# Mutants of a helical minibinder against a cyclophilin TM1367-like protein

The target was a cyclophilin TM1367-like domain-containing protein from Nitrososphaerota, or possibly one domain of it: MAPGDAPPLPPSAMRVALTVSSRATVPCVLKRHLSPATVGLIARSLPLSGNAHRLGGMVYVRTGLSSGVQRRRTAFRRGDVAFWPQGGCVCFVVADMEAGHAMDLIGAMDPYAGELDSAGAGDVLALAAA

The starting design was an 80-residue minibinder: HLSPAQQMVLNEIKLIVQDMLADVVYYIREAKRKAAEGGDPGEVAREAARNIKKVTRDAKEEVEIEVEVLEEAAEEEEKQ

Modelled complex:
Amino acid sequence: MAPGDAPPLPPSAMRVALTVSSRATVPCVLKRHLSPATVGLIARSLPLSGNAHRLGGMVYVRTGLSSGVQRRRTAFRRGDVAFWPQGGCVCFVVADMEAGHAMDLIGAMDPYAGELDSAGAGDVLALAAA
Amino acid sequence: HLSPAQQMVLNEIKLIVQDMLADVVYYIREAKRKAAEGGDPGEVAREAARNIKKVTRDAKEEVEIEVEVLEEAAEEEEKQ
């Protein structure tokens, strides 16, 4: 698809590409208005990468980033992208879930076609500005 | 005399609102541009309405979460 066919994004949104090892790329959109401080931190820190981990309905990567903001959100839907501040993890929600800890909603995998449904140990997640 | 924690939460609320308003202004400008380029006015208006509803709803949810954090911070200051 030509670059001019991509829908334009509003000012608070940015496109990010999530690469799963060398086999898939998932388009993501981060949205500052959901969590301005956290999204700003992540945006300044791209590219990020690390080993994939799976816990319940999410696949996540440790980033070493620290945000001082605490949220009370624990319910997430398939396709959400979140940040867990205590663990410093960017989390990709692959099924509707209740997390065991509060996380910041920061965006979405959009579209999400299930590229992470089988991701886990042995995979590398890489996140880069698109 | 706001605490550092209270200042951080209030600033987060301000930034959420600022980013939401920037997106709203953008959607309004996009609707005007699409109509000027020959877009169907009804369809253009419905698209803008959906986008504005979504960004304002999302921002409202996040502001409400931050207000709860602010209330908790105020309660902890009273206990000290």
């Amino acid at each position: 698809m030509a670059p001019g066919d991509a829908p334009p994004l509003p000012p608070s949104a940015m496109r990010v590409a999530l690469t799963v090892s060398s086999r898939a790329t998932v388009p993501c959109v981060l949205k500052r208005h959901l969590s301005p401080a956290t999204v700003g931190l992540i945006a300044r820190s791209l590219p990020l990468s690390g080993n994939a981990h799976r816990l319940g309905g999410m696949v996540y990567v440790r980033t070493g980033l620290s945000s001082g903001v605490q949220r009370r959100r624990t319910a997430f839907r398939r396709g959400d992208v979140a940040f867990w501040p205590q663990g410093g993890c960017v989390c990709f929600v692959v099924a509707d879930m209740e997390a065991g800890h509060a996380m910041d909603l920061i965006g979405a995998m959009d579209p999400y076609a299930g590229e992470l449904d089988s991701a886990g140990a042995g995979d590398v997640l890489a996140l880069a500005a698109a | 005399h706001l605490s550092p924690a209270q200042q951080m939460v209030l600033n987060e609320i301000k930034l959420i609102v600022q980013d939401m308003l920037a997106d709203v202004v953008y959607y309004i400008r996009e609707a005007k541009r699409k109509a000027a380029e020959g877009g169907d006015p009804g369809e253009v208006a419905r698209e803008a309405a959906r986008n504005i509803k979504k960004v304002t709803r999302d921002a409202k949810e996040e502001v409400e979460i931050e207000v709860e954090v602010l209330e908790e911070a105020a309660e902890e200051e009273e206990k000290q």

The site consisted mostly of loops. Binder helix 1 ran from the target's proline-rich Leu9–Ser12 segment, past Arg32, His33 and the helical Pro36 and Ala37, to Gly68 and Val69. Helix 2 faced target His33, Leu34 and the basic Arg71–Arg73 stretch.

All structures were computed, and every binding outcome was inferred from them without measurement. Each mutant was built on and compared with the reference, the best design up to that point.

## 1. V17I

With V17I, the predicted interaction was essentially undisturbed. Neither valine nor the larger isoleucine made a lasting contact with the target from this helix 1 position. The starting design remained the reference.

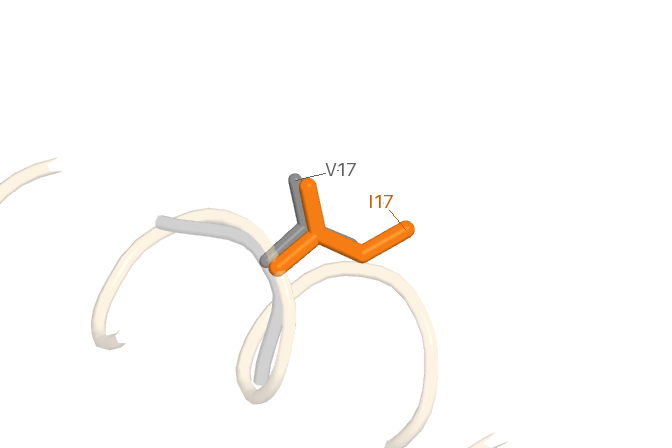
V17I, with the old side chain in gray and the new in orange; target residues, blue in other close-ups, are too distant to appear. The close-ups each come from a single predicted structure, whose polar contacts are dashed; the text counts only contacts that most of the models share.

## 2. E12L

The effect of E12L on predicted binding was strongly negative. Glu12 in helix 1 had rested against target Pro36 and Val69, hydrogen-bonded to the Ala37 backbone and formed a salt bridge with Arg71. Leucine can make neither polar interaction, which may explain why the mutant could not be placed reliably on the target. Glu12 was retained.

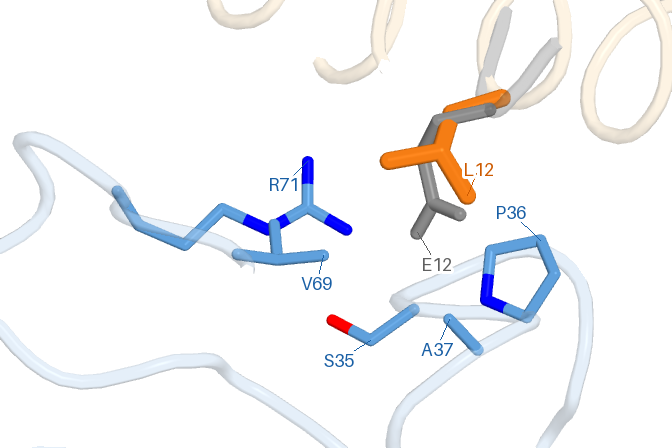
E12L overlaid on the reference pose, with target Pro36, Ala37, Val69 and Arg71.

## 3. E66T

Mutant E66T was predicted to be strongly affinity-enhancing. Glu66 in helix 2 had lain against target Arg71 in a salt bridge, whereas Thr66 hydrogen-bonded to it. Binder Asp58 also lost contact with target Leu34. Since binder Glu12 and Glu62 already paired with that arginine, a small neutral partner may have suited it better than another carboxylate. This mutant became the reference.

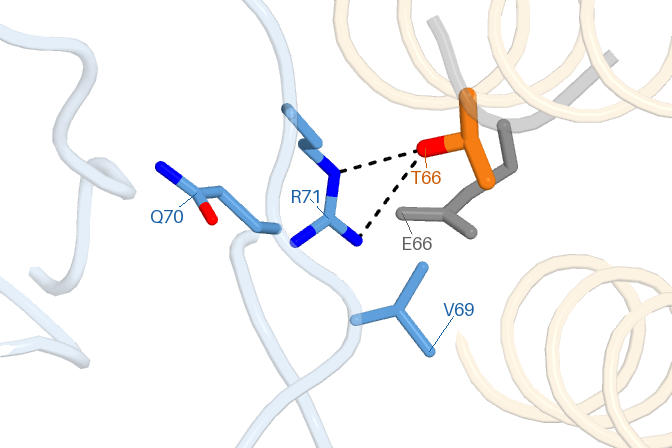
E66T with target Val69, Gln70 and Arg71.

## 4. D19Y

Swapping in D19Y gave a much stronger predicted binder. Asp19 in helix 1 had contacted target Ser12, Arg32 and His33. Tyr19 gave up a salt bridge to Arg32 but kept these neighbors and also reached target Pro36, suggesting that the ring filled the space between them better. Binder Lys54 also no longer sat near the like-charged target Lys31. The change was carried forward with E66T.

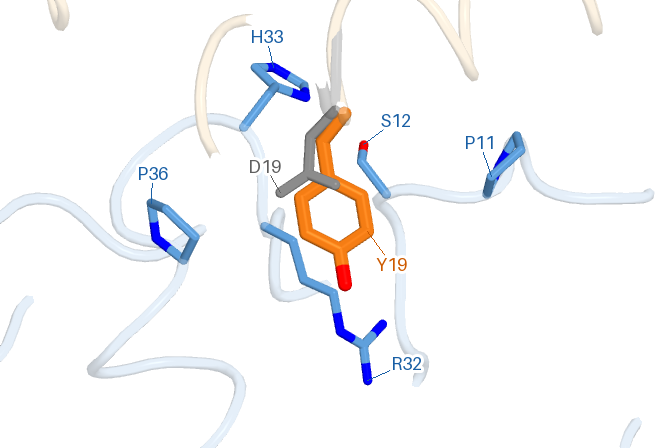
D19Y with target Ser12, Arg32, His33 and Pro36.

## 5. D23L

The D23L substitution sharply reduced predicted affinity. Asp23 in helix 1 had touched target Pro10 and hydrogen-bonded to both the backbone and side chain of Ser12. With leucine, the binder had no dependable modelled position, probably because those bonds had helped anchor it to the loop. The change was discarded.

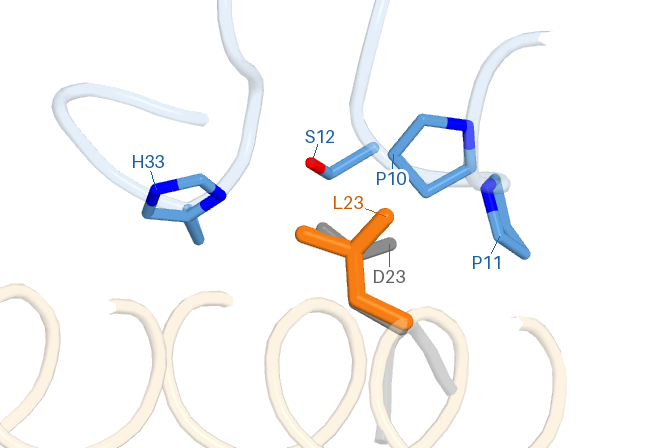
D23L overlaid on the reference pose, with target Pro10, Pro11, Ser12 and His33.

## 6. M8A and N51E

With M8A and N51E together, the modelled interaction was about as strong as before. Met8 in helix 1 had covered target Gly68 and Val69, while Ala8 only grazed the latter. Position 51 in helix 2 made no persistent target contact as either residue. Neither change was kept.

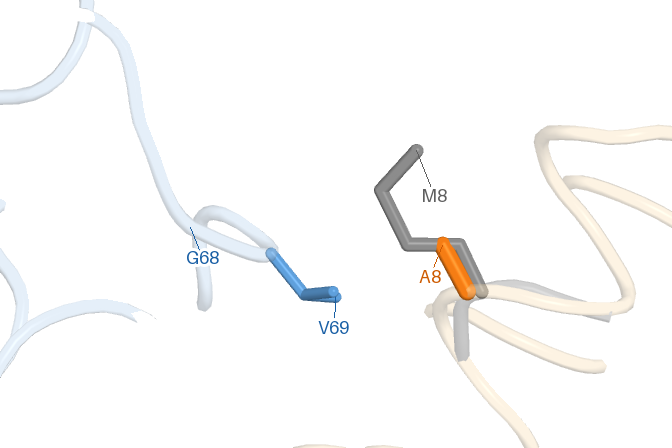
M8A with target Gly68 and Val69.

## 7. E61N

The effect of E61N on computed binding was neutral. This helix 2 change removed a salt bridge to target Arg73, and Asn61 found no regular partner. Meanwhile, target Val69 gained a contact with the binder's own Val69 and lost one with binder Met8. The bridge appeared dispensable, perhaps because binder Glu62 also paired with that arginine. The reference stood.

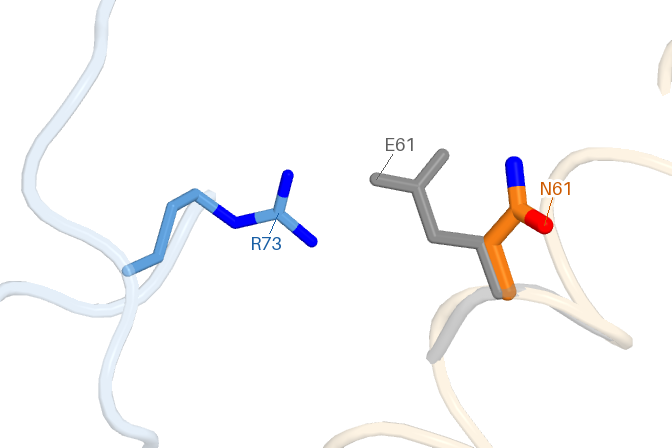
E61N with target Arg73.

## 8. E72A

Mutant E72A was predicted to be affinity-preserving. Glu72 in helix 2 had leaned on target Arg72 and formed a salt bridge with it, whereas Ala72 scarcely reached it. Ion pairs at the edge of an interface often contribute little because water competes for them, as may have happened here. The change was not adopted.

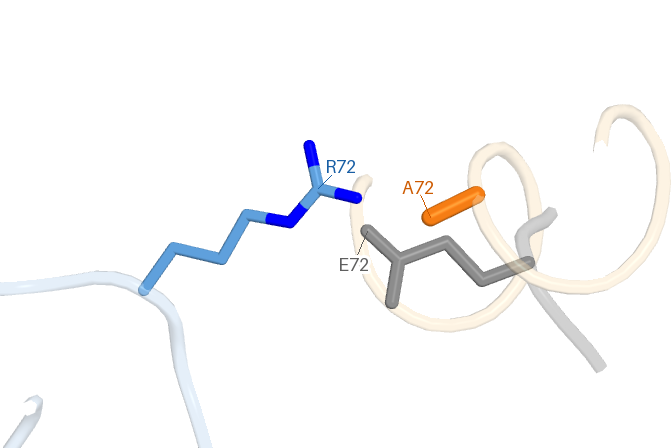
E72A with target Arg72.

## 9. M8L

Swapping in M8L left predicted binding level with the reference, which was retained. The branched leucine only brushed target Val69, where methionine had contacted both Gly68 and Val69. As with the earlier alanine, this suggested that close packing at binder position 8 mattered little.

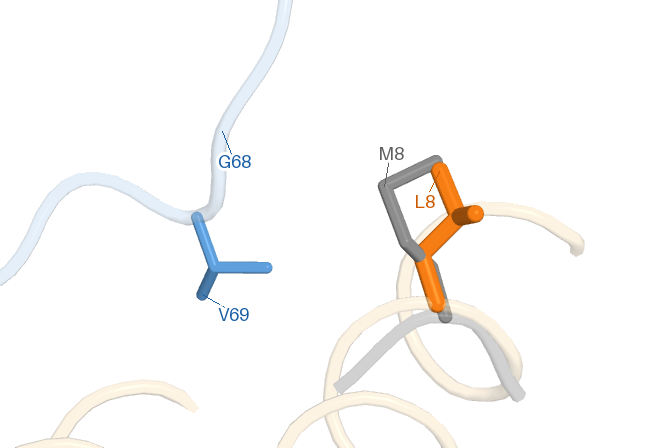
M8L with target Gly68 and Val69.

## 10. Y19I

The Y19I substitution greatly reduced predicted affinity. Isoleucine contacted target Ser12, Arg32, His33 and Pro36 just as tyrosine had, so the contacts alone did not explain the loss. A broad aromatic ring may fit these residues more closely than a short, branched side chain. The binder kept Tyr19.

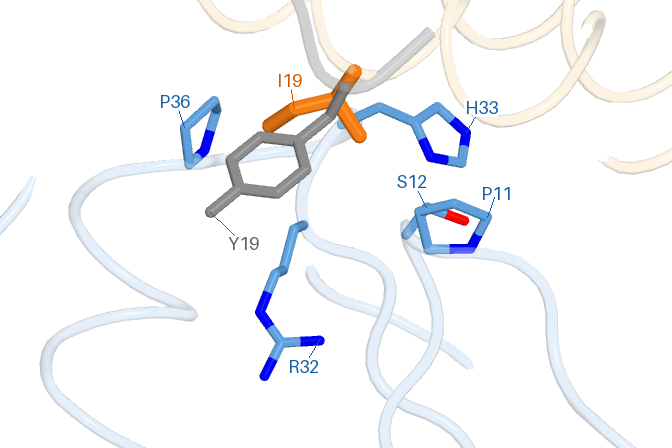
Y19I with target Ser12, Arg32, His33 and Pro36.

## 11. E61D

E61D left the strength of the predicted interaction largely undisturbed. The shorter aspartate did not sustain the salt bridge to target Arg73, which instead gained a contact with binder Ile65. Like E61N, this pointed to a minor role for the bridge. The reference was unchanged.

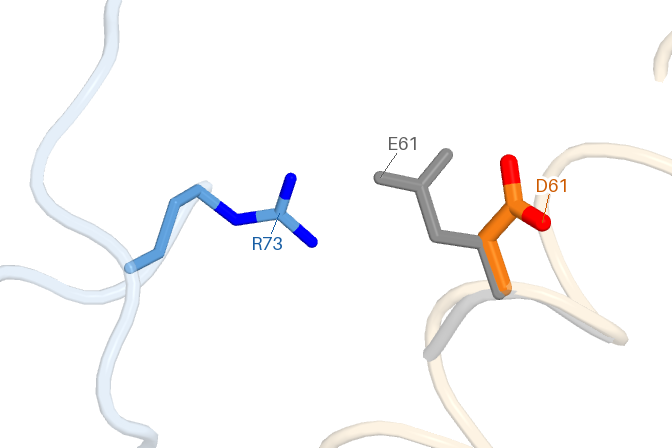
E61D with target Arg73.

## 12. L15H

The effect of L15H on modelled binding was neutral. Leucine and histidine both lay against target Pro36 from helix 1, so this contact apparently tolerated a more polar side chain. The change was not carried forward.

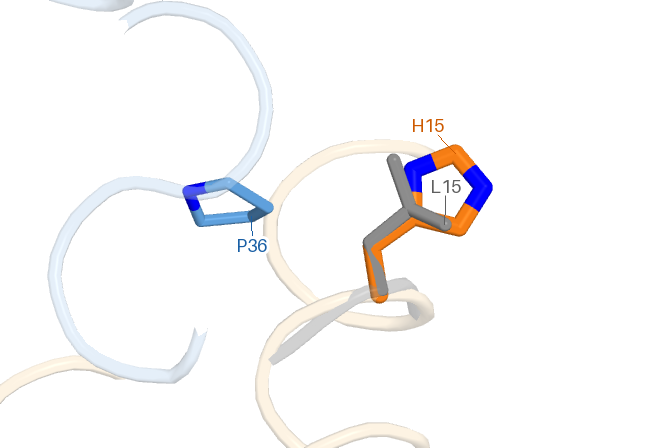
L15H with target Pro36.

## 13. E62L

Mutant E62L was predicted to be strongly affinity-lowering. Leucine preserved the contact from helix 2 to target Leu34 but lost the salt bridges to Arg71 and Arg73. Binder Glu12, Ile16 and Tyr19 also lost packing against target Arg71, His33 and Pro36, respectively. A nonpolar group beside the arginines thus seemed to unsettle the wider interface, and Glu62 was retained.

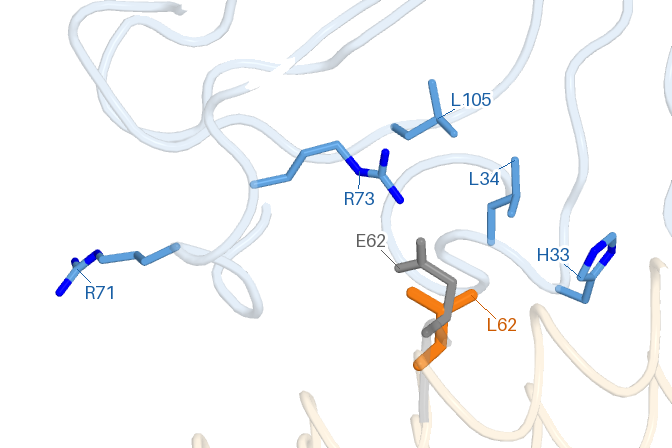
E62L with target His33, Leu34, Arg71 and Arg73.

## 14. A22G

With A22G swapped in, the mutant was expected to bind much like the reference. The methyl group of Ala22 in helix 1 had met target Pro11, which glycine hardly touched. That small contact appeared to add little, and the reference stood.

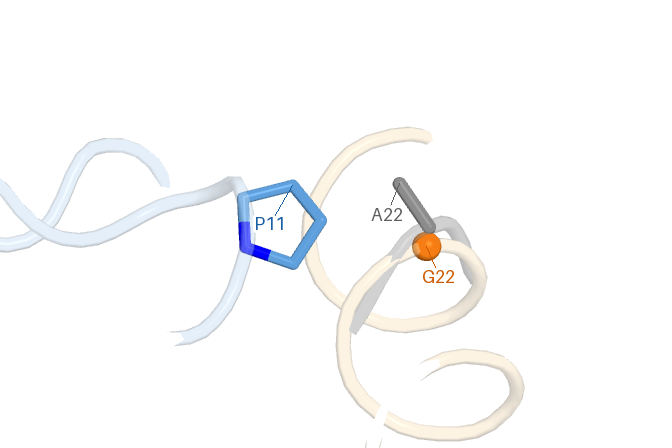
A22G with target Pro11.

## 15. E12D

The E12D substitution reduced predicted affinity. Aspartate kept the contacts with target Pro36 and Val69, the Ala37 backbone hydrogen bond and the Arg71 salt bridge, but no longer packed against Arg71. Binder Ile65 gained a contact with target Arg72. Glutamate's extra methylene probably allowed a better fit to the same partners, and it was retained.

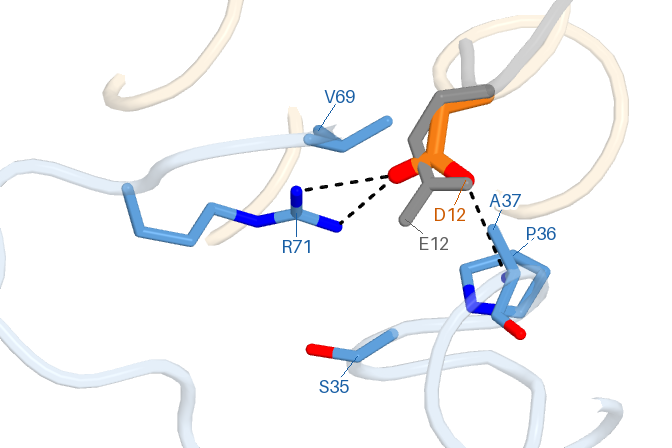
E12D with target Pro36, Ala37, Val69 and Arg71.

## 16. V69F

Owing to V69F, the predicted interaction was weakened. Binder Val69 in helix 2 had only skimmed target Gln70 and Arg71, while phenylalanine pressed against both. The added contact did not account for the decline, although a bulky nonpolar ring may be poorly suited to this polar stretch. The change was dropped.

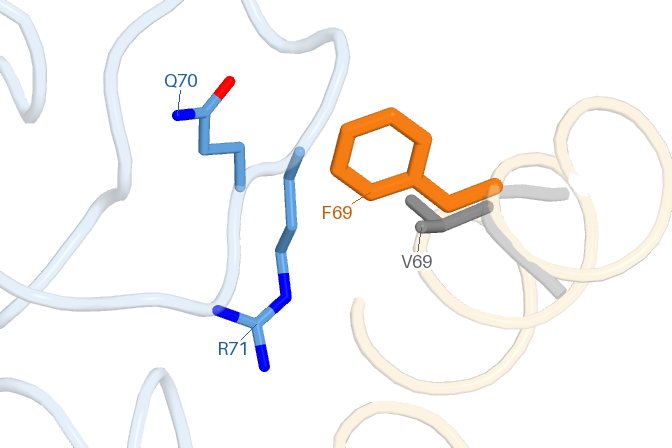
Binder V69F with target Gln70 and Arg71.

## 17. Y26M and V55S

The joint effect of Y26M and V55S on predicted binding was strongly negative. Met26 in helix 1 kept tyrosine's contacts with target Leu9, Pro10 and Pro11, while Ser55 in helix 2 nearly lost valine's contact with target His33. Binder Val69 gained packing against target Arg71. Loss of the ring, reduced cover of the histidine or both could have been responsible. Neither change was kept.

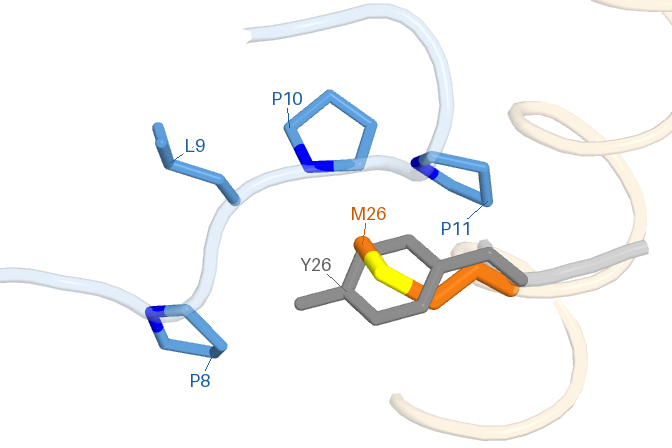
Y26M with target Pro8, Leu9, Pro10 and Pro11.

## 18. E62Q

Mutant E62Q was computed to be affinity-preserving. Glutamine lost the salt bridges to target Arg71 and Arg73, but stayed against Leu34 and hydrogen-bonded to its backbone and to Arg73. Set beside E62L, this suggested that the position needed polar interactions more than a negative charge. The reference kept Glu62.

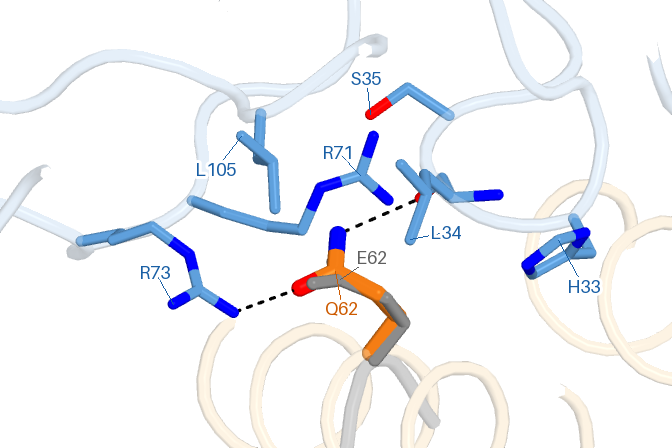
E62Q with target Leu34, Ser35, Arg71 and Arg73.

## 19. Y26W and I65L

Swapping in Y26W and I65L gave a stronger predicted binder. Trp26 kept the contacts with target Leu9, Pro10 and Pro11 and extended to Pro8. Leu65 in helix 2 rested on target Arg71, as isoleucine had. Aromatic rings pack well against prolines, making the larger indole a plausible contributor, but the changes were not tested separately. Both entered the reference.

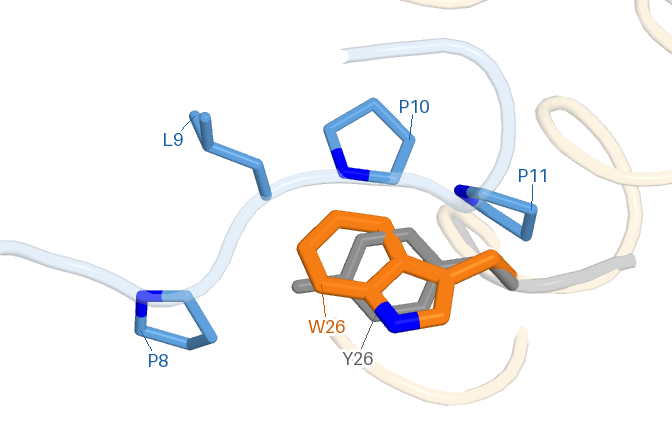
Y26W with target Pro8, Leu9, Pro10 and Pro11.

## Final design and target preferences

The best design carried D19Y, Y26W, I65L and E66T. Its interface was modelled with confidence, and its predicted binding was far better than that of the starting design.

Its sequence was: HLSPAQQMVLNEIKLIVQYMLADVVWYIREAKRKAAEGGDPGEVAREAARNIKKVTRDAKEEVELTVEVLEEAAEEEEKQ

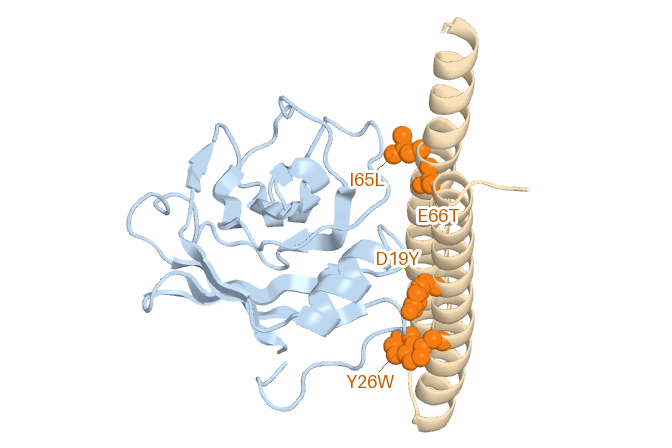
The final complex, with the target in pale blue, the binder in pale orange and side chains that differ from the start as orange spheres.

On binder helix 1, the predictions favored polar anchors combined with aromatic packing. Glu12 linked the target's Ala37 backbone and Arg71, and Asp23 held target Ser12. Tyrosine was preferred at position 19, among target Ser12, Arg32, His33 and Pro36. A large aromatic residue at position 26 appeared to suit the target's proline-rich loop, although that evidence came only from paired changes.

On helix 2, the predictions favored polar partners for the target's arginines, without requiring more negative charge: glutamate or glutamine at position 62, and threonine over glutamate at 66. Binder positions 8, 15, 17, 22, 51, 61 and 72 tolerated the changes tried.

The predictions argued against leucine at binder positions 12, 23 and 62, the shorter aspartate at 12, isoleucine at 19, phenylalanine at 69, and methionine at 26 combined with serine at 55.